User: The target is a bacterial DUF192 domain-containing protein: MNVAGIELEIELATTPEEHILGLMYRDRLGDNEGMLFVFPKEKHLSFWMKDTRIPLSIAFINADGRIVQIESMKPYSLDTHVSREKAKYALEMNDGWFKTHKVKEDDMVKIPLTSDDKKMTGNAR

The starting binder is a nanobody: QVQLVESGGGLVQPGRSLRLSCAASGYDLSLGAVAWYRQAPGKQRELVASIDPDGDTNYADSVKGRFTISRDNGKNTVYLQMNSLKPEDTAVYYCNVIQSSYWGQGTQVTVSS

This is the structural model for those sequences.
């Protein structure tokens, strides 16, 4: 996955179980490593930092690949982060990554394509 | 298909109690963290309470000591017991599984004399 001209090493979270686990219990994340959460439909998304040791930033992304919201999230916090608009994807990176690379709300990102991605992009129309 | 359905909202006088229910179908609520949110007109949606699979709970400061979240796994249902209700508690209350796209439609709670 390429964002801001940088090739990212992204884990995909595509199942409900993977969504719930996220990056919990991880001790570190490399500078350009992250997790892309993929949901079946556009809806409001809620995230927290329960059992999550790494400081993270999250980008909520709609079905068109538009970043609708970016937030910083504190380790172990039970506060929730709810997308203000409906989103289909969430990208978690090390805290401050989006700011450092000048990635902002309303920027477009290209979602990785797979056999399932072809099906999902067809449904998003 | 996963469906969350809230119930138990209504109009009550200050100082009274209500119990909200969030019943799920197509998803086992014991596997996820379940939260109640509320949104008043013109305000941001706020977390009210959450309960995780281990039974650990979290509450907003504004409701702590008055509201209690609980889960009945046998009925696949999460509850919000709301005691000592205040006009400031007036909102639409939503049930959600945290780190999912699963939301209920909301139930209105109105606290007015």
């Amino acid at each position: 996955m390429n964002v801001a001209g940088i090739e990212l090493e992204i884990e995909l979270a595509t199942t409900p179980e993977e969504h719930i686990l996220g990056l919990m219990y991880r001790d570190r994340l490399g500078d350009n490593e992250g997790m892309l959460f993929v949901f079946p439909k556009e809806k409001h998304l809620s995230f927290w930092m329960k059992d999550t040791r790494i400081p993270l930033s999250i980008a909520f992304i709609n079905a068109d690949g538009r970043i609708v919201q970016i937030e910083s999230m504190k380790p172990y916090s039970l506060d929730t982060h709810v997308s203000r608009e409906k989103a289909k994807y969430a990208l978690e990176m090390n805290d401050g990554w989006f700011k450092t690379h000048k990635v902002k709300e309303d920027d477009m990102v290209k979602i990785p394509l797979t056999s399932d991605d072809k099906k999902m992009t067809g449904n998003a129309r | 298909q996963v469906q969350l359905v809230e119930s138990g909202g209504g109009l009550v006088q200050p100082g009274r109690s209500l119990r909200l229910s969030c019943a799920a179908s197509g998803y086992d609520l014991s596997l996820g963290a379940v939260a109640w949110y509320r949104q008043a007109p013109g305000k941001q949606r706020e977390l009210v309470a959450s309960i995780d699979p281990d039974g650990d709970t979290n509450y907003a400061d504004s409701v702590k000591g008055r509201f209690t979240i609980s889960r009945d796994n046998g009925k696949n249902t999460v509850y919000l017991q709301m005691n000592s209700l205040k006009p400031e508690d007036t909102a639409v209350y939503y049930c959600n599984v945290i780190q999912s796209s699963y939301w209920g439609q909301g139930t209105q709670v109105t606290v007015s004399s």

Where do they meet?

Model: Mainly along target loops bearing His44 to Lys50 and Leu78 to Val82, beside helical His19 and Ile20. The nanobody uses both its CDR loops and its framework, numbered sequentially here. All structures and outcomes are model predictions, so experiments might disagree.

User: What does changing the binder's aspartate 28 to threonine do?

Model: Asp28, in CDR1, has no stable target contact. The variant is more likely to bind, by the model, and becomes the working design. Thr28 makes no stable contact either, leaving the gain unexplained.

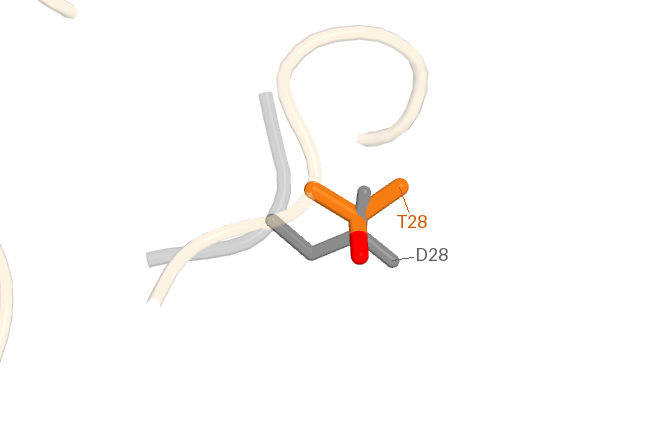
Aspartate 28 to threonine, old side chain gray and new orange, with no target residues (otherwise blue) close enough to draw. These views use one predicted model apiece and draw its polar contacts as dashes; some don't hold up in repeat predictions, and the text doesn't count them.

User: What about tyrosine 27 to valine, asparagine 58 to methionine and serine 101 to aspartate?

Model: Tyr27 grazes target Ile20, CDR2's Asn58 hydrogen-bonds to target Leu78's backbone, and CDR3's Ser101 skims target Phe39, Pro40 and Lys43. The model makes binding far less likely. Val27 loses contact, Met58 packs without the hydrogen bond, and Asp101 lies against target Phe39 and Lys43. Any of these could contribute.

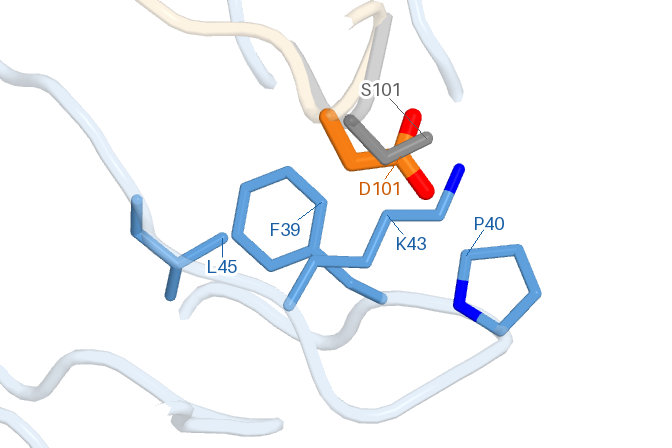
Serine 101 to aspartate, with target Phe39, Pro40 and Lys43.

User: And serine 100 to threonine with serine 101 to glycine?

Model: Both serines lightly touch the area around target Phe39. Binding becomes more likely, by the model, and both substitutions are kept. Thr100 packs against target Ile20, Gly101 makes only glancing contacts, and binder Trp103 gains packing on target Val82. Threonine's extra methyl and glycine's flexibility may seat the loop better.

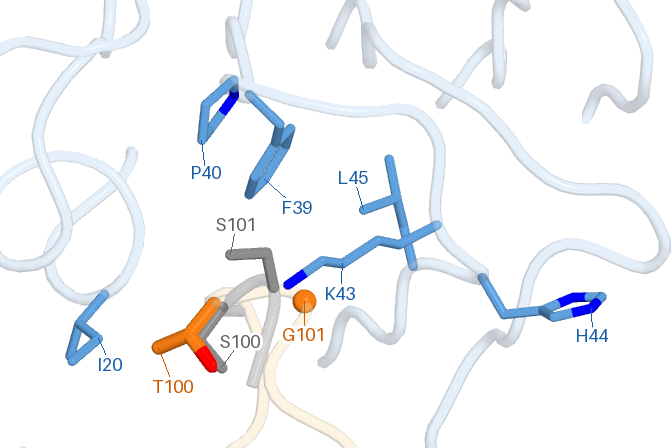
Serine 100 to threonine and serine 101 to glycine, with target Ile20 and Phe39.

User: How about threonine 28 to isoleucine, threonine 100 to serine and glycine 101 to serine?

Model: Of the old residues, only Thr100 packs firmly, against target Ile20. This variant is less likely to bind, by the model. Ser101 gains a backbone hydrogen bond to target Lys43, but packing contacts with target Ile20, Phe47 and Val82 are lost, which may outweigh it.

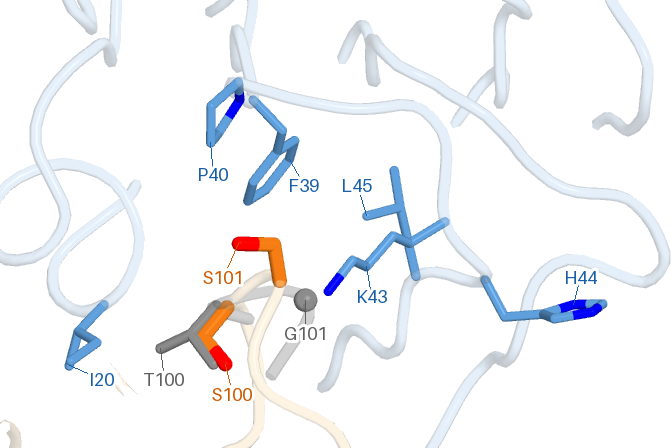
Threonine 100 to serine and glycine 101 to serine, with target Ile20 and Lys43.

User: And threonine 28 to isoleucine alone?

Model: Thr28 has no lasting target contact. Predicted binding is about as likely as before, so threonine stays. Ile28 also finds no partner, which points to positions 100 and 101 for the previous loss.

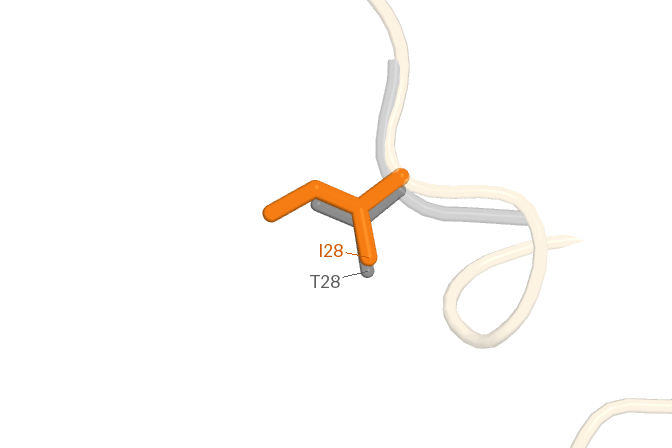
Threonine 28 to isoleucine, with no target residue near enough to show.

User: What happens with glutamine 99 to asparagine?

Model: Gln99, in CDR3, hydrogen-bonds to the target backbone at His19, Ser46 and Trp48, and rests on Phe47. By the model, the variant is far less likely to bind. Asn99 keeps everything except the Trp48 bond. One methylene shorter, it probably cannot bridge the target's helix and loop.

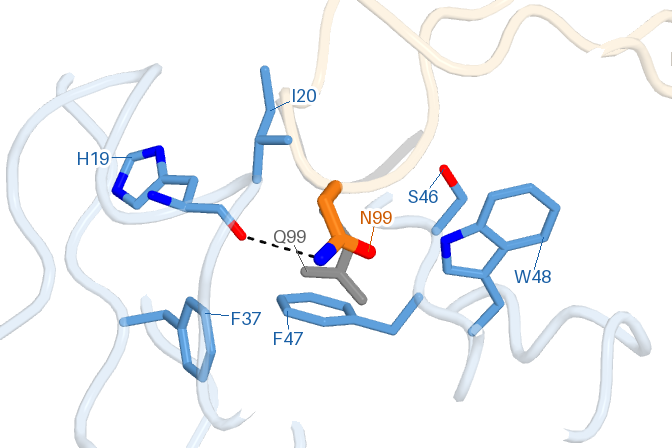
Glutamine 99 to asparagine, with target His19, Ser46 and Trp48.

User: What of serine 50 to alanine, threonine 100 to proline and glycine 101 to valine?

Model: Ser50 brushes target Trp48, Thr100 meets target Ile20, and Gly101 skims target Phe39. Modelled binding is far less likely. No reliable pose emerges to explain why, though proline and valine could restrict CDR3's backbone.

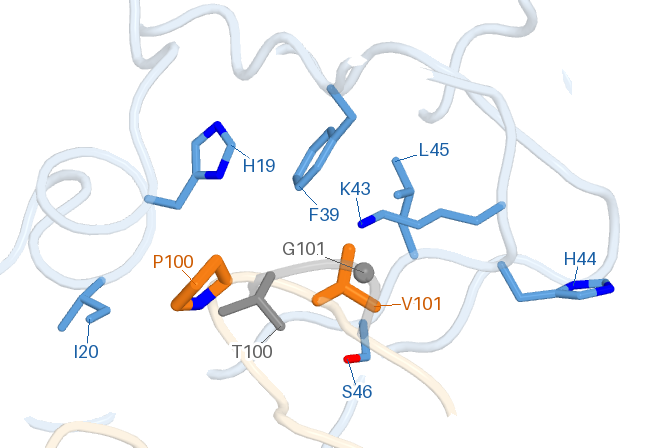
Threonine 100 to proline and glycine 101 to valine, with target Ile20 and Phe39.

User: And aspartate 52 to tyrosine, isoleucine 98 to arginine and glutamine 99 to tyrosine?

Model: Asp52 forms a salt bridge with target Lys50, Ile98 packs against target Phe47 and Trp48, and Gln99 bonds to the target backbone. The model finds this variant far less likely to bind and cannot place it confidently. Three kinds of interaction change together, so none can be singled out.

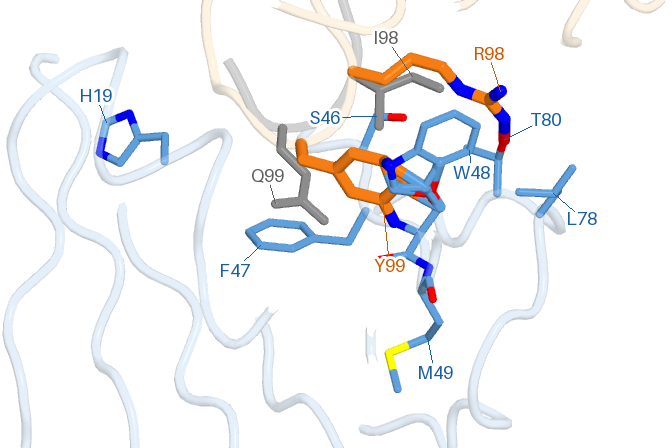
Isoleucine 98 to arginine and glutamine 99 to tyrosine, with target Phe47 and Trp48.

User: How does threonine 100 to glutamine with glycine 101 to valine fare?

Model: Thr100 rests on target Ile20, while Gly101 grazes target Phe39 and Lys43. Binding is predicted to be far less likely. Gln100 bonds instead to target Pro16's backbone, and Val101 presses on target Phe39, Pro40 and Lys43. The added bulk may displace the loop despite these new contacts.

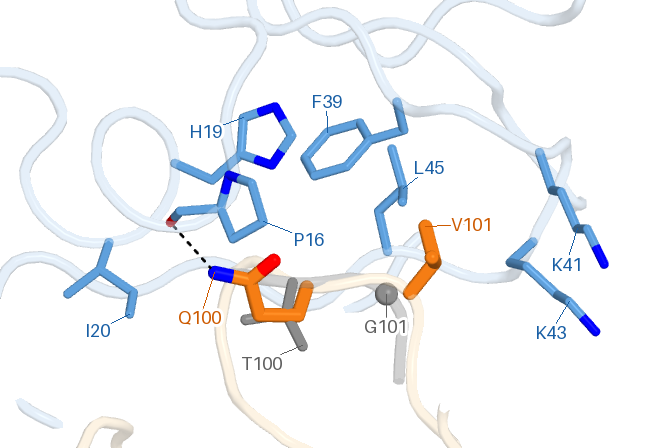
Threonine 100 to glutamine and glycine 101 to valine, with target Pro16 and Phe39.

User: And threonine 100 to isoleucine with glycine 101 to arginine?

Model: The same contacts around target Ile20 and Phe39 are involved. This pair is far less likely to bind, by the model. There is no dependable pose, so crowding by arginine is only a guess.

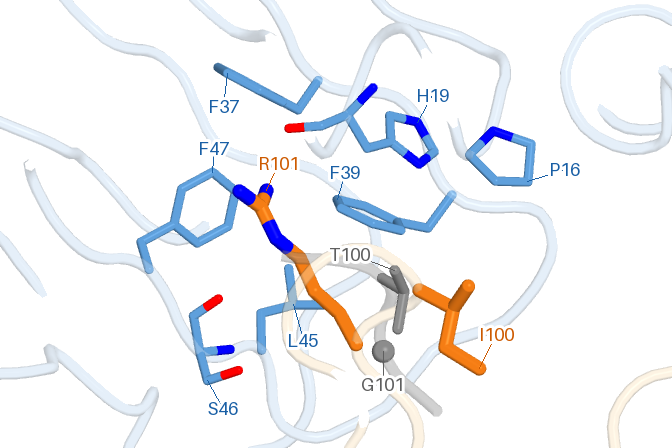
Threonine 100 to isoleucine and glycine 101 to arginine, overlaid on the earlier design's pose, with target His19 and Phe39.

User: What about tyrosine 27 to leucine, aspartate 52 to tyrosine and threonine 100 to serine?

Model: Tyr27 and Thr100 touch target Ile20, the former faintly, and Asp52 pairs with target Lys50. The model rates binding far less likely. Leu27 packs against target Ile20 and Tyr52 against target Trp48 and Leu78, but the salt bridge disappears, as does framework packing on target Thr80 and Arg84. Those losses plausibly dominate.

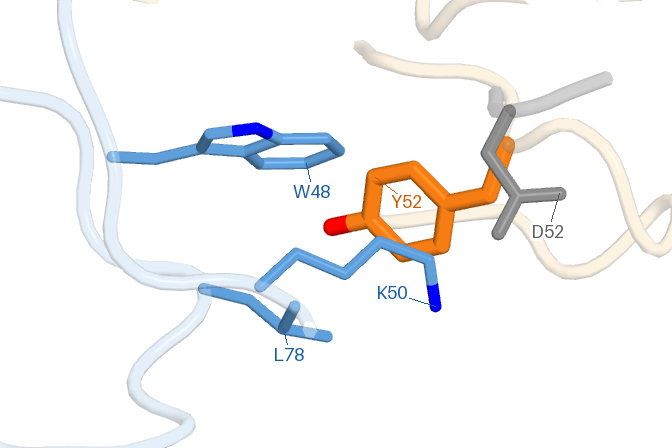
Aspartate 52 to tyrosine, with target Trp48, Lys50 and Leu78.

User: And tyrosine 27 to aspartate, serine 50 to aspartate and glycine 101 to isoleucine?

Model: The old residues brush target Ile20, Trp48 and Phe39, respectively. Binding is far less likely in the prediction. Ile101 packs against target Phe39, Pro40 and Lys43, while binder Gln99 loses its bond to target Trp48 and framework contacts thin. Bulk at 101 is again a suspect, though not isolated.

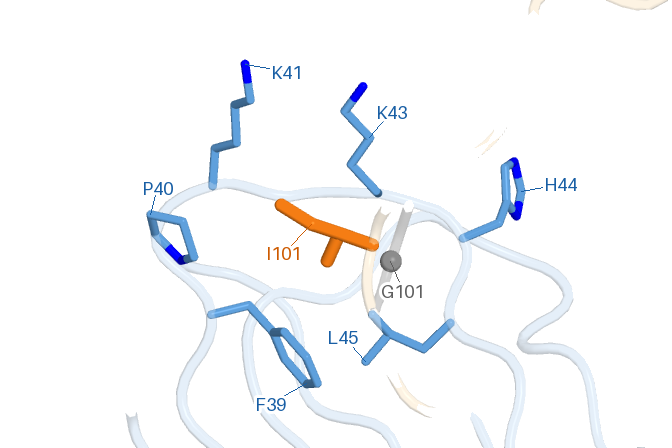
Glycine 101 to isoleucine, with target Phe39, Pro40 and Lys43.

User: What comes of leucine 31 to arginine, valine 34 to threonine and aspartate 54 to serine?

Model: None of these CDR1 and CDR2 residues steadily touches the target. The variant is more likely to bind, by the model, and all three substitutions join the working design. Only Arg31 reaches the target, grazing its Ile20, so contacts do not explain the gain.

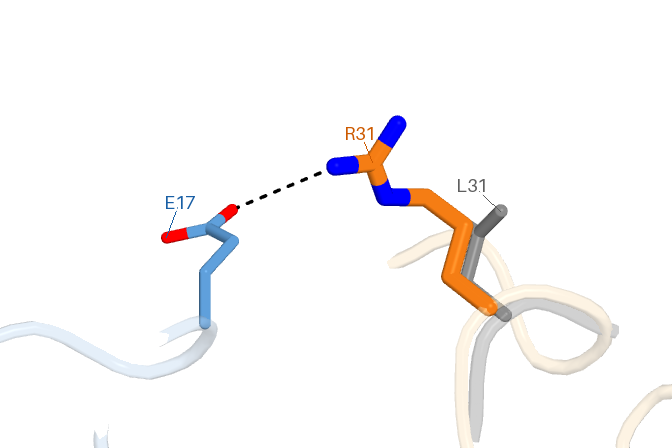
Leucine 31 to arginine, with target Glu17.

User: How about alanine 33 to aspartate?

Model: Ala33, in CDR1, sits against target Trp48. The model judges binding less likely. Asp33 keeps that contact and adds a salt bridge to target Lys50, but binder Asp52 and Ile98 lose packing on target Lys50 and Phe47, respectively. The two aspartates may compete for one lysine.

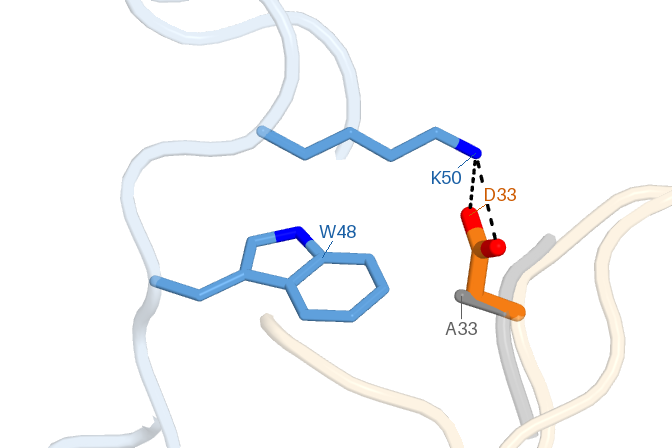
Alanine 33 to aspartate, with target Trp48 and Lys50.

User: And glycine 32 to leucine?

Model: Gly32 just reaches target Ile20. With leucine, modelled binding is far less likely. Leu32 packs against that isoleucine, so the contacts offer no explanation; perhaps CDR1 needs glycine's small size or backbone freedom.

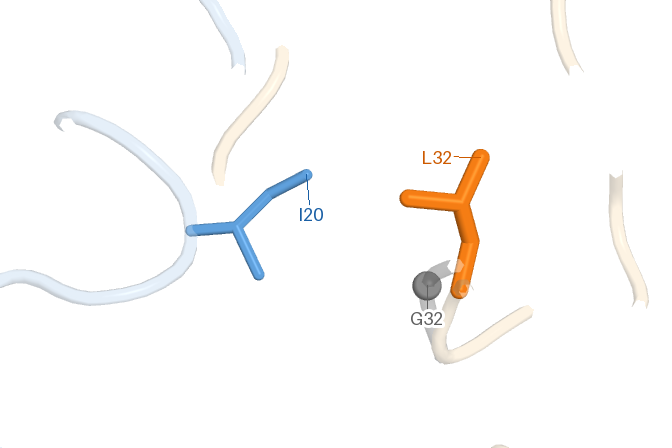
Glycine 32 to leucine, with target Ile20.

User: What of asparagine 58 to serine with isoleucine 98 to threonine?

Model: Asn58 lies against target Leu78, and Ile98 against target Phe47 and Trp48. By the model, this variant is far less likely to bind. Its pose is uncertain, but smaller side chains might cover these hydrophobic residues poorly.

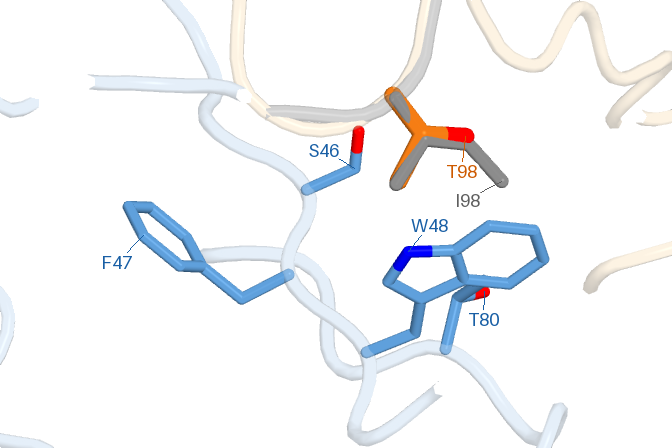
Isoleucine 98 to threonine, with target Phe47 and Trp48.

User: And tyrosine 27 to arginine with threonine 100 to serine?

Model: Tyr27 skims target Ile20, where Thr100 packs. The predicted likelihood of binding is essentially unchanged, and the working design stays. Arg27 touches only lightly, while Ser100 hydrogen-bonds to target Ser46, perhaps offsetting lost packing. This hints that Gly101 matters more than Thr100.

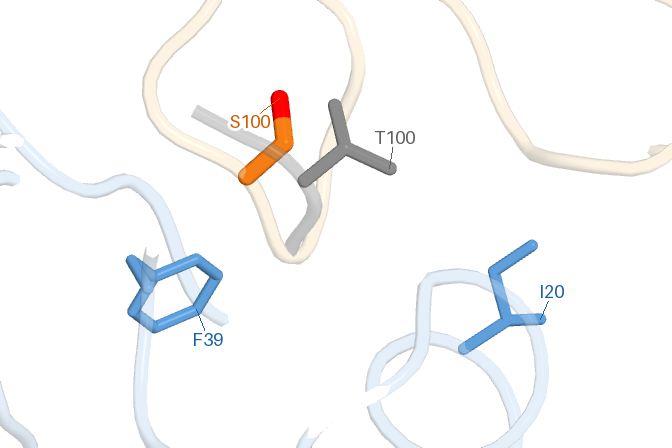
Threonine 100 to serine, with target Ile20 and Phe39.

User: What about isoleucine 98 to tyrosine with tyrosine 102 to arginine?

Model: Ile98 meets target Phe47 and Trp48, and Tyr102 brushes target Pro16. Binding comes out far less likely in the model, with no trustworthy pose. Tyrosine may be too large at 98, but Arg102 could also be responsible.

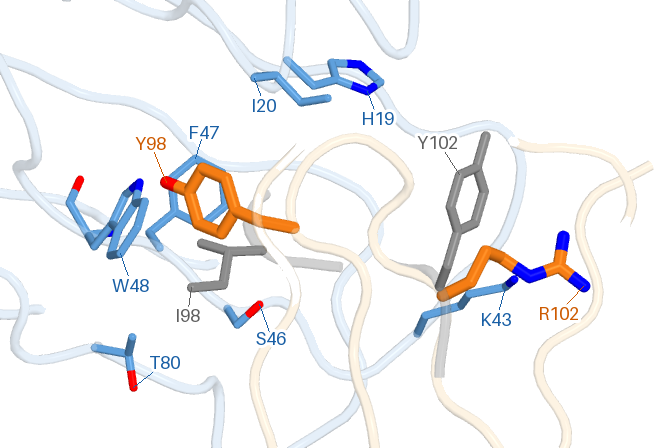
Isoleucine 98 to tyrosine and tyrosine 102 to arginine, overlaid on the earlier design's pose, with target Phe47 and Trp48.

User: Which design does best overall?

Model: The working design, carrying Thr28, Arg31, Thr34, Ser54, Thr100 and Gly101: QVQLVESGGGLVQPGRSLRLSCAASGYTLSRGATAWYRQAPGKQRELVASIDPSGDTNYADSVKGRFTISRDNGKNTVYLQMNSLKPEDTAVYYCNVIQTGYWGQGTQVTVSS

By the model, it is far more likely to bind than the start, and its interface is confidently predicted.

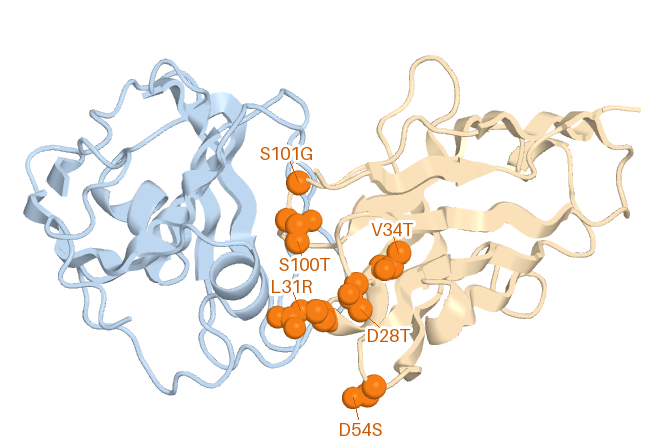
The final complex, target pale blue and binder pale orange, with side chains differing from the start as orange spheres.

User: What does this target want from a binder?

Model: The predictions favor a CDR3 with glutamine at 99, long enough to bridge the backbones of target His19 and Trp48. Around it they favor isoleucine at 98 against target Phe47 and Trp48, threonine or possibly serine at 100, and glycine at 101. Elsewhere they favor glycine at 32, alanine at 33 against target Trp48, and aspartate at 52 for target Lys50.

Binder Asn58 and Asn96 meet target Leu78 and Ser46, and framework Tyr37, Gln44, Leu47 and Trp103 together cover target His44, Thr80, Val82 and Arg84, though no variant isolates their roles.

The predictions argue against shortening 99, enlarging 32 or adding an acid at 33. Less certainly, since these substitutions come in combinations, they also disfavor bulk at 101 and replacing binder Asp52 or Ile98.